User: A glycine in a target loop, with no side chain to cover its backbone, stands out at this site. The target is a bacterial (R)-specific enoyl-CoA hydratase, and the binder is a nanobody.

Target sequence: MNKNLSRFDALRIDDSASVTRSFDRQALRDWCQLAHIAAEWPEVPEPLIAGLFSYLLGEELPGHGTNYLKQHMQFHAPAQVDEPLTATVTVTRLRDDKALVNLETRCTGAGGRLICEGDALVLFQC

Starting nanobody: QVQLQESGGGLVQAGGSLRLSCAASGSTSSIINMGWYRQAPGKQREFVAISHGGDANYAGSVKGRFTISRDNAKNTVYLQMNSLEPEDTAVYYCNVLTPKDAYWGQGTQVTVSA

In silico complex, binder last:
Amino acid sequence: MNKNLSRFDALRIDDSASVTRSFDRQALRDWCQLAHIAAEWPEVPEPLIAGLFSYLLGEELPGHGTNYLKQHMQFHAPAQVDEPLTATVTVTRLRDDKALVNLETRCTGAGGRLICEGDALVLFQC
Amino acid sequence: QVQLQESGGGLVQAGGSLRLSCAASGSTSSIINMGWYRQAPGKQREFVAISHGGDANYAGSVKGRFTISRDNAKNTVYLQMNSLEPEDTAVYYCNVLTPKDAYWGQGTQVTVSA
């Protein structure tokens, strides 16, 4: 077999990627304007946290060419304005015949406190 | 499985500077980020700064005065604290995040006198 390995073939179980971000009051206001929400949101909206996973999946692991198919998230605690949030995605299953990748998703806040956890299913045809 | 050793605390006059260090040992290849938290008497532990990849995040109260940096070869994080104020008086704790757990140092006292 020659060296015609796809980017999918480079993926391994337990590969992970992470990013740390915080959201200030202006970021929350900008989100409310975009989402057409009049009332102020006192804590970081869940879609902003989900956006961290979308960033990781699309930019880091598996990266460009990833299509988001399914997501489950369970939130354990609210994330606060200006809190450092660390989002991590970890490959848990690979199905190369279907170009499918399962990942665990996890967001921790200050000191490692658990904000949310869940999983994602993505299509990666690269 | 990560052991943390903090150093650099002490007594300093307002307007002064201190540099804290936190060295990690053990299972350090899995470290996601390293950071600093602080706890003043009678208050809850609060975030100060975190180093992640090539970037850093700061609490608003220390932005512009404190700088976090990391030496990956030594698995050591530093906190340069400038323009110290009495309100910065606290025990400063190192924190390390791995995929499985978070680890805390024992803390180092910083006291800023008027």

How do they meet?

Model: Every structure and outcome here is predicted, and none comes from measurement. Numbering is sequential along each chain, with no antibody scheme.

That glycine is target G111. Binder Y37, N95 and W104 gather around it, and Y37 hydrogen-bonds to its backbone. Binder N33 and L97 meet target T86, binder F47 rests against target P84, and binder H52 lies against target T20. Each step is compared with the reference, the best design so far.

User: If the reference acquires the swap I50F, which way would binding move?

Model: Downward, the predictions say. In CDR2, binder I50 only grazes target T20 and P84, and with phenylalanine the binder cannot be placed reliably. The rigid ring may need more room than is available.

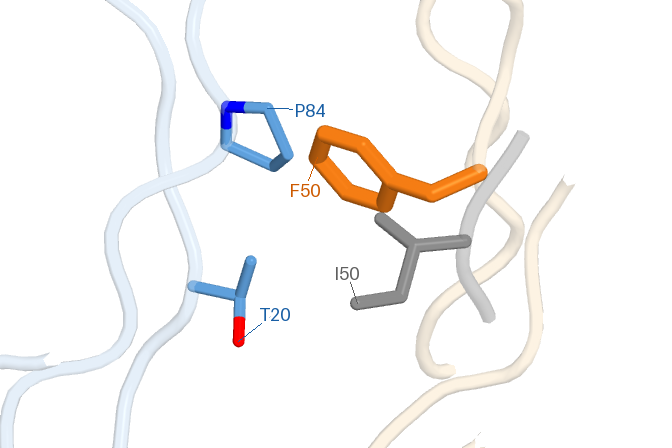
I50F near target T20 and P84, with the old side chain gray, the new one orange and target residues blue. Only one of the repeated predictions is pictured each time, with dashes for its possible hydrogen bonds; the discussion ignores those that don't recur across predictions.

User: Should I expect N95L to leave binding intact, or change it?

Model: Expect a change for the worse. Binder N95, in CDR3, sits against target G111, and the leucine variant has no dependable placement. Leucine is similar in size but has no polar group, which may matter beside exposed backbone.

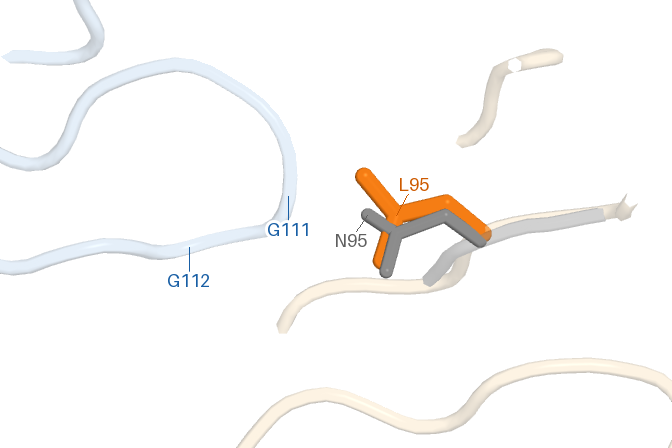
N95L laid onto the earlier design's pose, with target G111 and G112.

User: Does N95D leave binding unchanged?

Model: No, predicted binding goes down, and the docking becomes uncertain. Aspartate keeps asparagine's shape but trades a hydrogen-bond donor for a negative charge, so shape alone seems insufficient next to target G111.

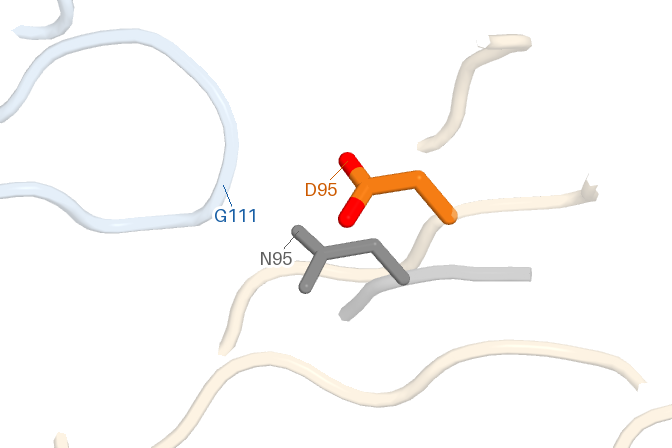
N95D beside target G111.

User: In the model, does H52W tighten or loosen the complex?

Model: It loosens the modelled complex. Binder H52, in CDR2, leans on target T20, whereas tryptophan yields no trustworthy arrangement. Its double ring may be too large to lie along that strand.

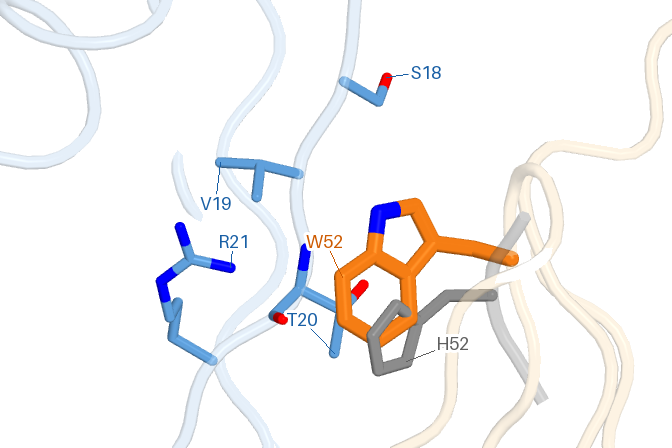
H52W with target S18, V19, T20 and R21.

User: I'm worried I32S+L97H might wreck binding. Should I be?

Model: Yes, binding is predicted to worsen. Binder I32, in CDR1, skims target S18, T86 and T88, while binder L97, in CDR3, contacts target T86. Both become more polar, and the pose is left in doubt. Neither swap can be blamed individually.

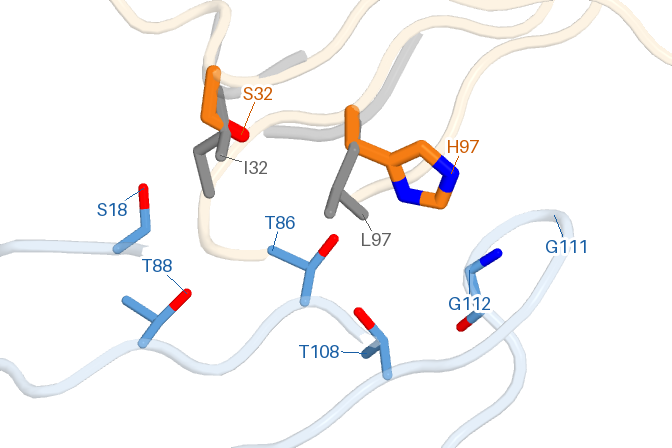
I32S+L97H laid onto the earlier design's pose, with target S18, T86, T88, T108, G111 and G112.

User: How does H52N alter the way the binder recognises the target?

Model: Predicted recognition improves, and this becomes the reference. Histidine's contact with target T20 gives way to a faint touch on target S18, but binder I50 now settles against target P84, and binder N57 against target T20. The smaller residue plausibly lets its neighbours approach.

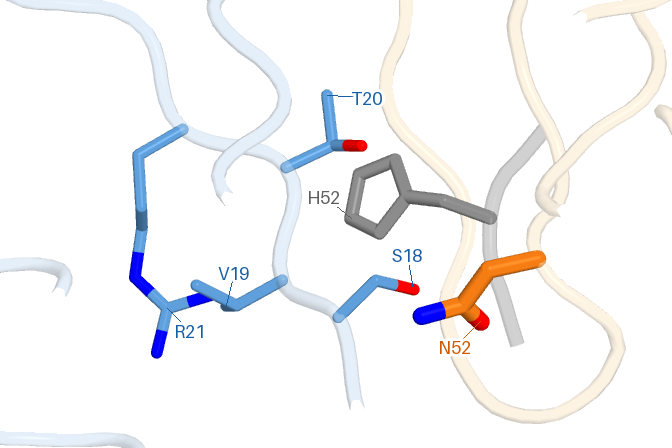
H52N with target S18, V19, T20 and R21.

User: Suppose the reference acquires P99M. Where would binding go?

Model: Probably nowhere; the prediction stays about flat, so the swap is not kept. Binder P99, in CDR3, brushes target R106, while methionine reaches target T90. That new contact brings no evident benefit.

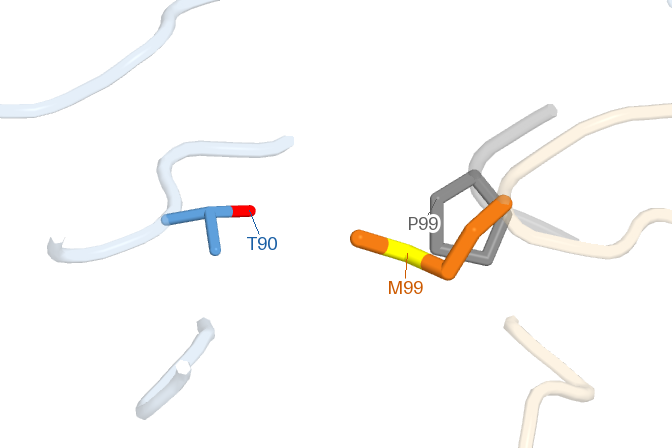
P99M beside target T90.

User: Would I50Y leave binding intact, or change it?

Model: It changes predicted binding greatly, for the worse. Binder I50 now rests on target P84, and with tyrosine no convincing complex emerges. As with phenylalanine, an aromatic ring may crowd this spot.

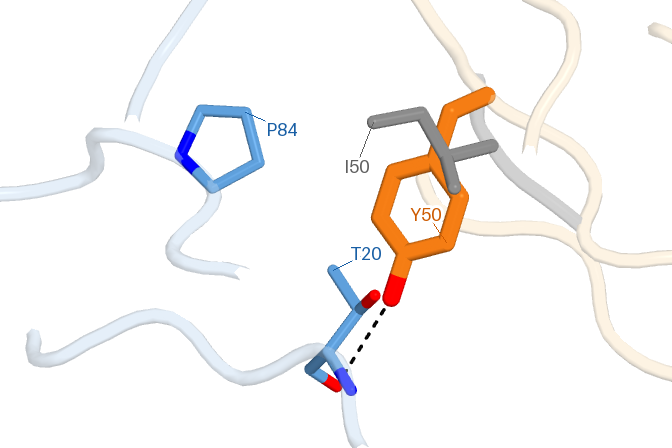
I50Y near target T20 and P84.

User: Is binding unchanged by N57K?

Model: No, computed binding goes down. Binder N57, in CDR2, touches target T20 and hydrogen-bonds to its backbone. Lysine keeps the touch without the bond, and binder I50 loses target P84. A positive charge may also be unwelcome near target R21.

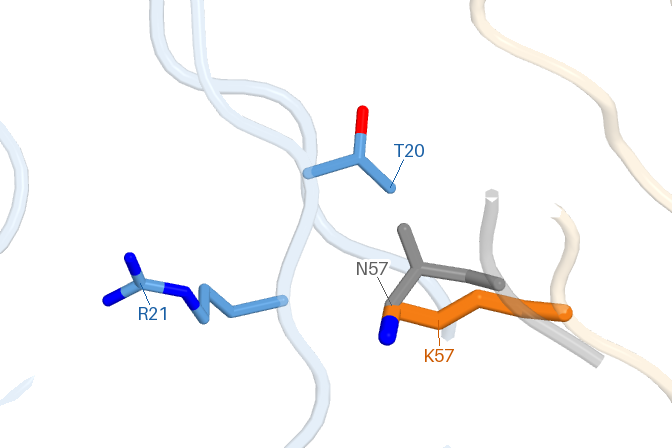
N57K with target T20 and R21.

User: Does I32R+N57I tighten or loosen the complex?

Model: It loosens the modelled complex sharply, leaving no reliable pose. Arginine puts a long, charged chain where binder I32 skimmed target S18, T86 and T88. Isoleucine cannot make binder N57's side-chain bond to target T20. Either or both could be responsible.

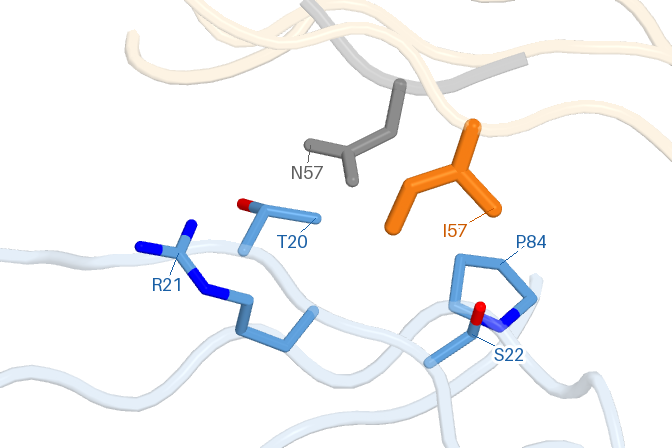
N57I with target T20, R21, S22 and P84.

User: Should I worry that N95E might wreck binding?

Model: Yes, binding is predicted to worsen greatly, and the binder's placement is unresolved. Leucine, aspartate and glutamate all do worse than binder N95, suggesting that target G111 suits a small, neutral amide.

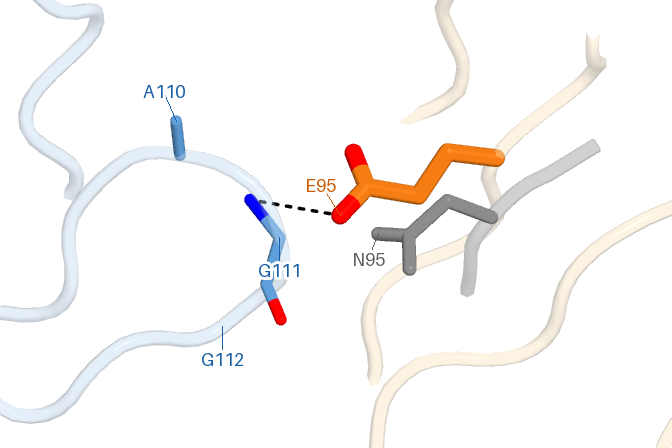
N95E with target A110, G111 and G112.

User: What does P99M+K100Y do to recognition?

Model: It improves in the model, and both swaps enter the reference. Binder K100 has no lasting partner, but tyrosine hydrogen-bonds to target E104 and lies against both it and target R106. Binder M99 goes beyond proline's light touch, contacting target T88, E104 and R106 and bonding to R106 through its own backbone.

Since P99M alone is neutral, tyrosine appears to make the difference, perhaps with methionine's help. Its ring and hydroxyl suit a neighbouring arginine and glutamate.

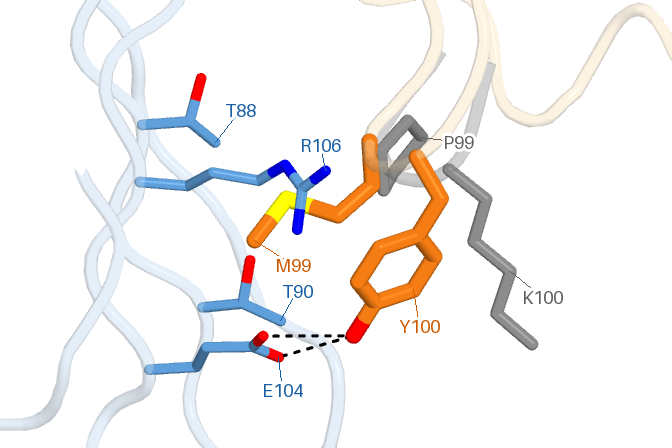
P99M+K100Y with target T88, T90, E104 and R106.

User: If the next step adds L97V, which direction would binding move?

Model: Upward, by prediction, and the swap is carried forward. Leucine contacts target T86 and T108, whereas the shorter valine meets target G112. Elsewhere, binder N52 gains hydrogen bonds to target S18, including its backbone, and binder N57 bonds to target S22.

Binder I50, N57 and M99 lose their packing with target P84, T20 and T88, respectively. Such scattered changes suggest that the whole nanobody reseats.

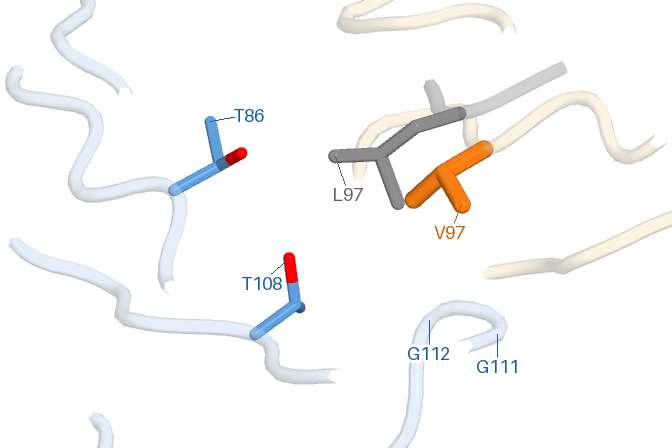
L97V with target T86, T108, G111 and G112.

User: Should I expect N57Y to preserve binding, or change it?

Model: Expect a large change for the worse. Tyrosine retains the hydrogen bond to target S22 and adds packing with target T20, S22 and P84. Binder I50 regains target P84, and binder N95 bonds to target G111's backbone. However, binder N52 trades its bonds with target S18 for a bond to T20. The ring may displace CDR2, though the contacts do not readily explain so large a drop.

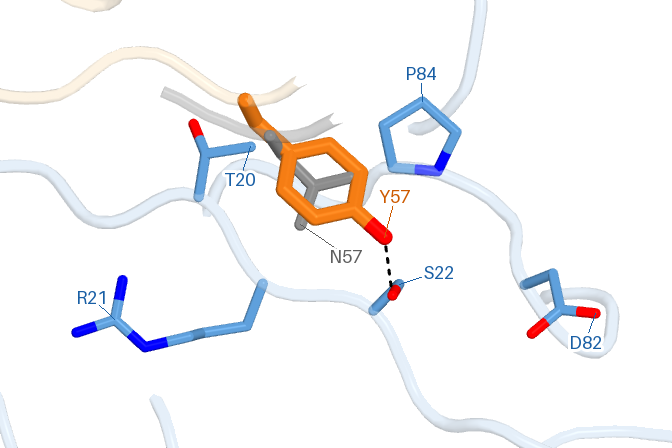
N57Y with target T20, R21, S22, D82 and P84.

User: Does the reversion M99P leave binding unchanged?

Model: No, predicted binding falls steeply. Proline keeps the backbone hydrogen bond to target R106 but loses methionine's packing against it. Methionine therefore matters in a binder carrying Y100 and V97, although it makes little difference before they arrive.

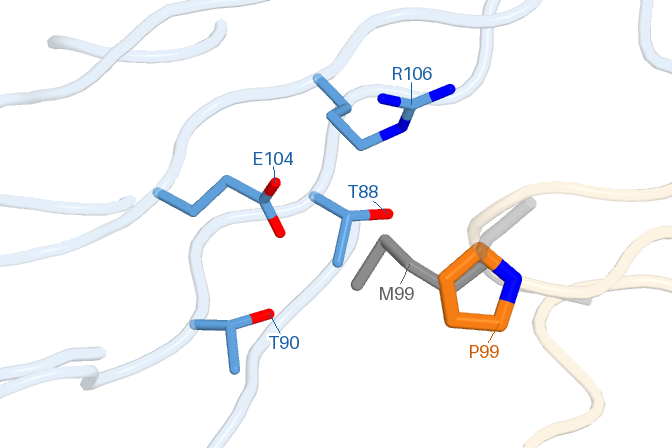
M99P with target T88, T90, E104 and R106.

User: Is the modelled complex tighter or looser with I50N?

Model: Much looser in the model, with no credible docking. Binder I50 only lightly touches target T20, P84 and T86 in this reference, yet a polar replacement fares badly, as the aromatics do. The position seems to need a moderately sized aliphatic chain.

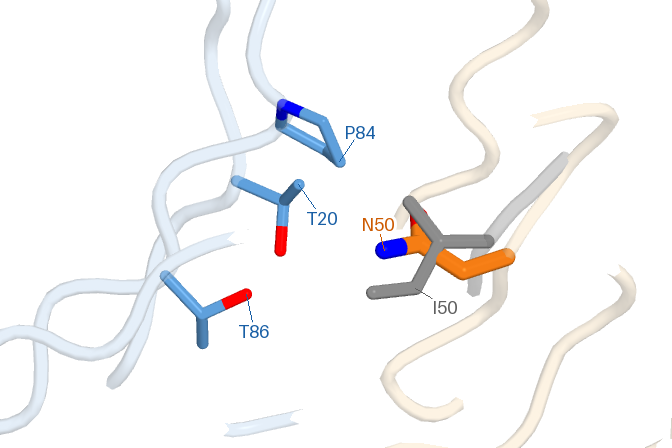
I50N with target T20, P84 and T86.

User: I'm worried N57L might wreck binding. Should I be?

Model: No, it is predicted to enhance binding, and it joins the reference. Leucine gives up the hydrogen bond to target S22 but nestles against target T20, R21, S22 and P84. Binder I50 regains target P84, and binder N95 bonds to target G111's backbone.

Tyrosine makes similar gains, but leucine also preserves the bonds between binder N52 and target S18. It probably fills the space without disturbing the loop.

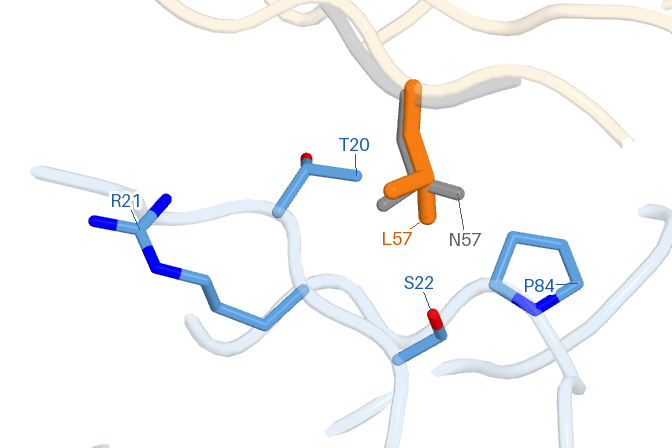
N57L with target T20, R21, S22 and P84.

User: How does D55L alter recognition?

Model: Predicted recognition worsens greatly. Binder D55, in CDR2, forms a salt bridge with target R21 and a hydrogen bond to target T20's backbone. Leucine can supply neither and finds no stable contact. Binder I50 also loses target P84, and binder N52 loses its bonds to target S18, suggesting that aspartate anchors the loop.

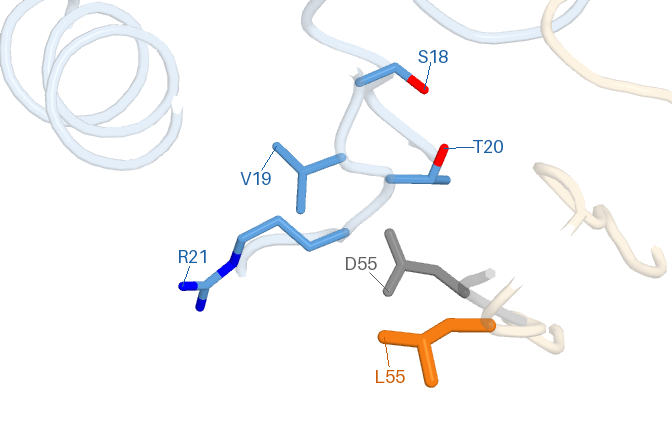
D55L with target S18, V19, T20 and R21.

User: Which design comes out best overall?

Model: The one carrying H52N+N57L+L97V+P99M+K100Y. It is predicted to bind far better than the start, and its interface is modelled with confidence.

Final sequence: QVQLQESGGGLVQAGGSLRLSCAASGSTSSIINMGWYRQAPGKQREFVAISNGGDALYAGSVKGRFTISRDNAKNTVYLQMNSLEPEDTAVYYCNVVTMYDAYWGQGTQVTVSA

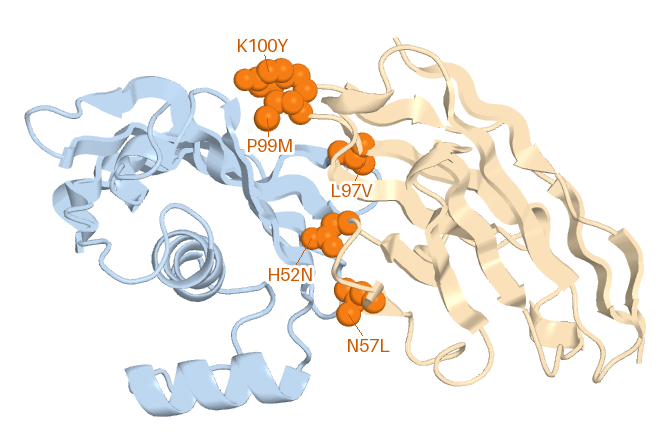
The whole final complex, with the target pale blue, the binder pale orange and side chains that differ from the start as orange spheres.

User: What does this target want from a binder?

Model: Along target S18 to S22, the predictions favor a small amide at binder 52, an acid at 55 to pair with target R21, and leucine at 57. Target P84 is covered by that leucine, binder F47 and a medium aliphatic chain at binder 50, while binder N33 hydrogen-bonds to target T86.

Around target G111 and G112, they favor asparagine at binder 95 and compact valine at 97, alongside Y37 and W104, which go untested here. Target E104 and R106 are best served by binder M99 and Y100 together.

On the binder, the predictions argue against aromatics or asparagine at 50, tryptophan at 52, leucine at 55, lysine or tyrosine at 57, acids or leucine at 95, and restoring proline at 99. They favor extra packing that leaves the neighbouring polar anchors in place.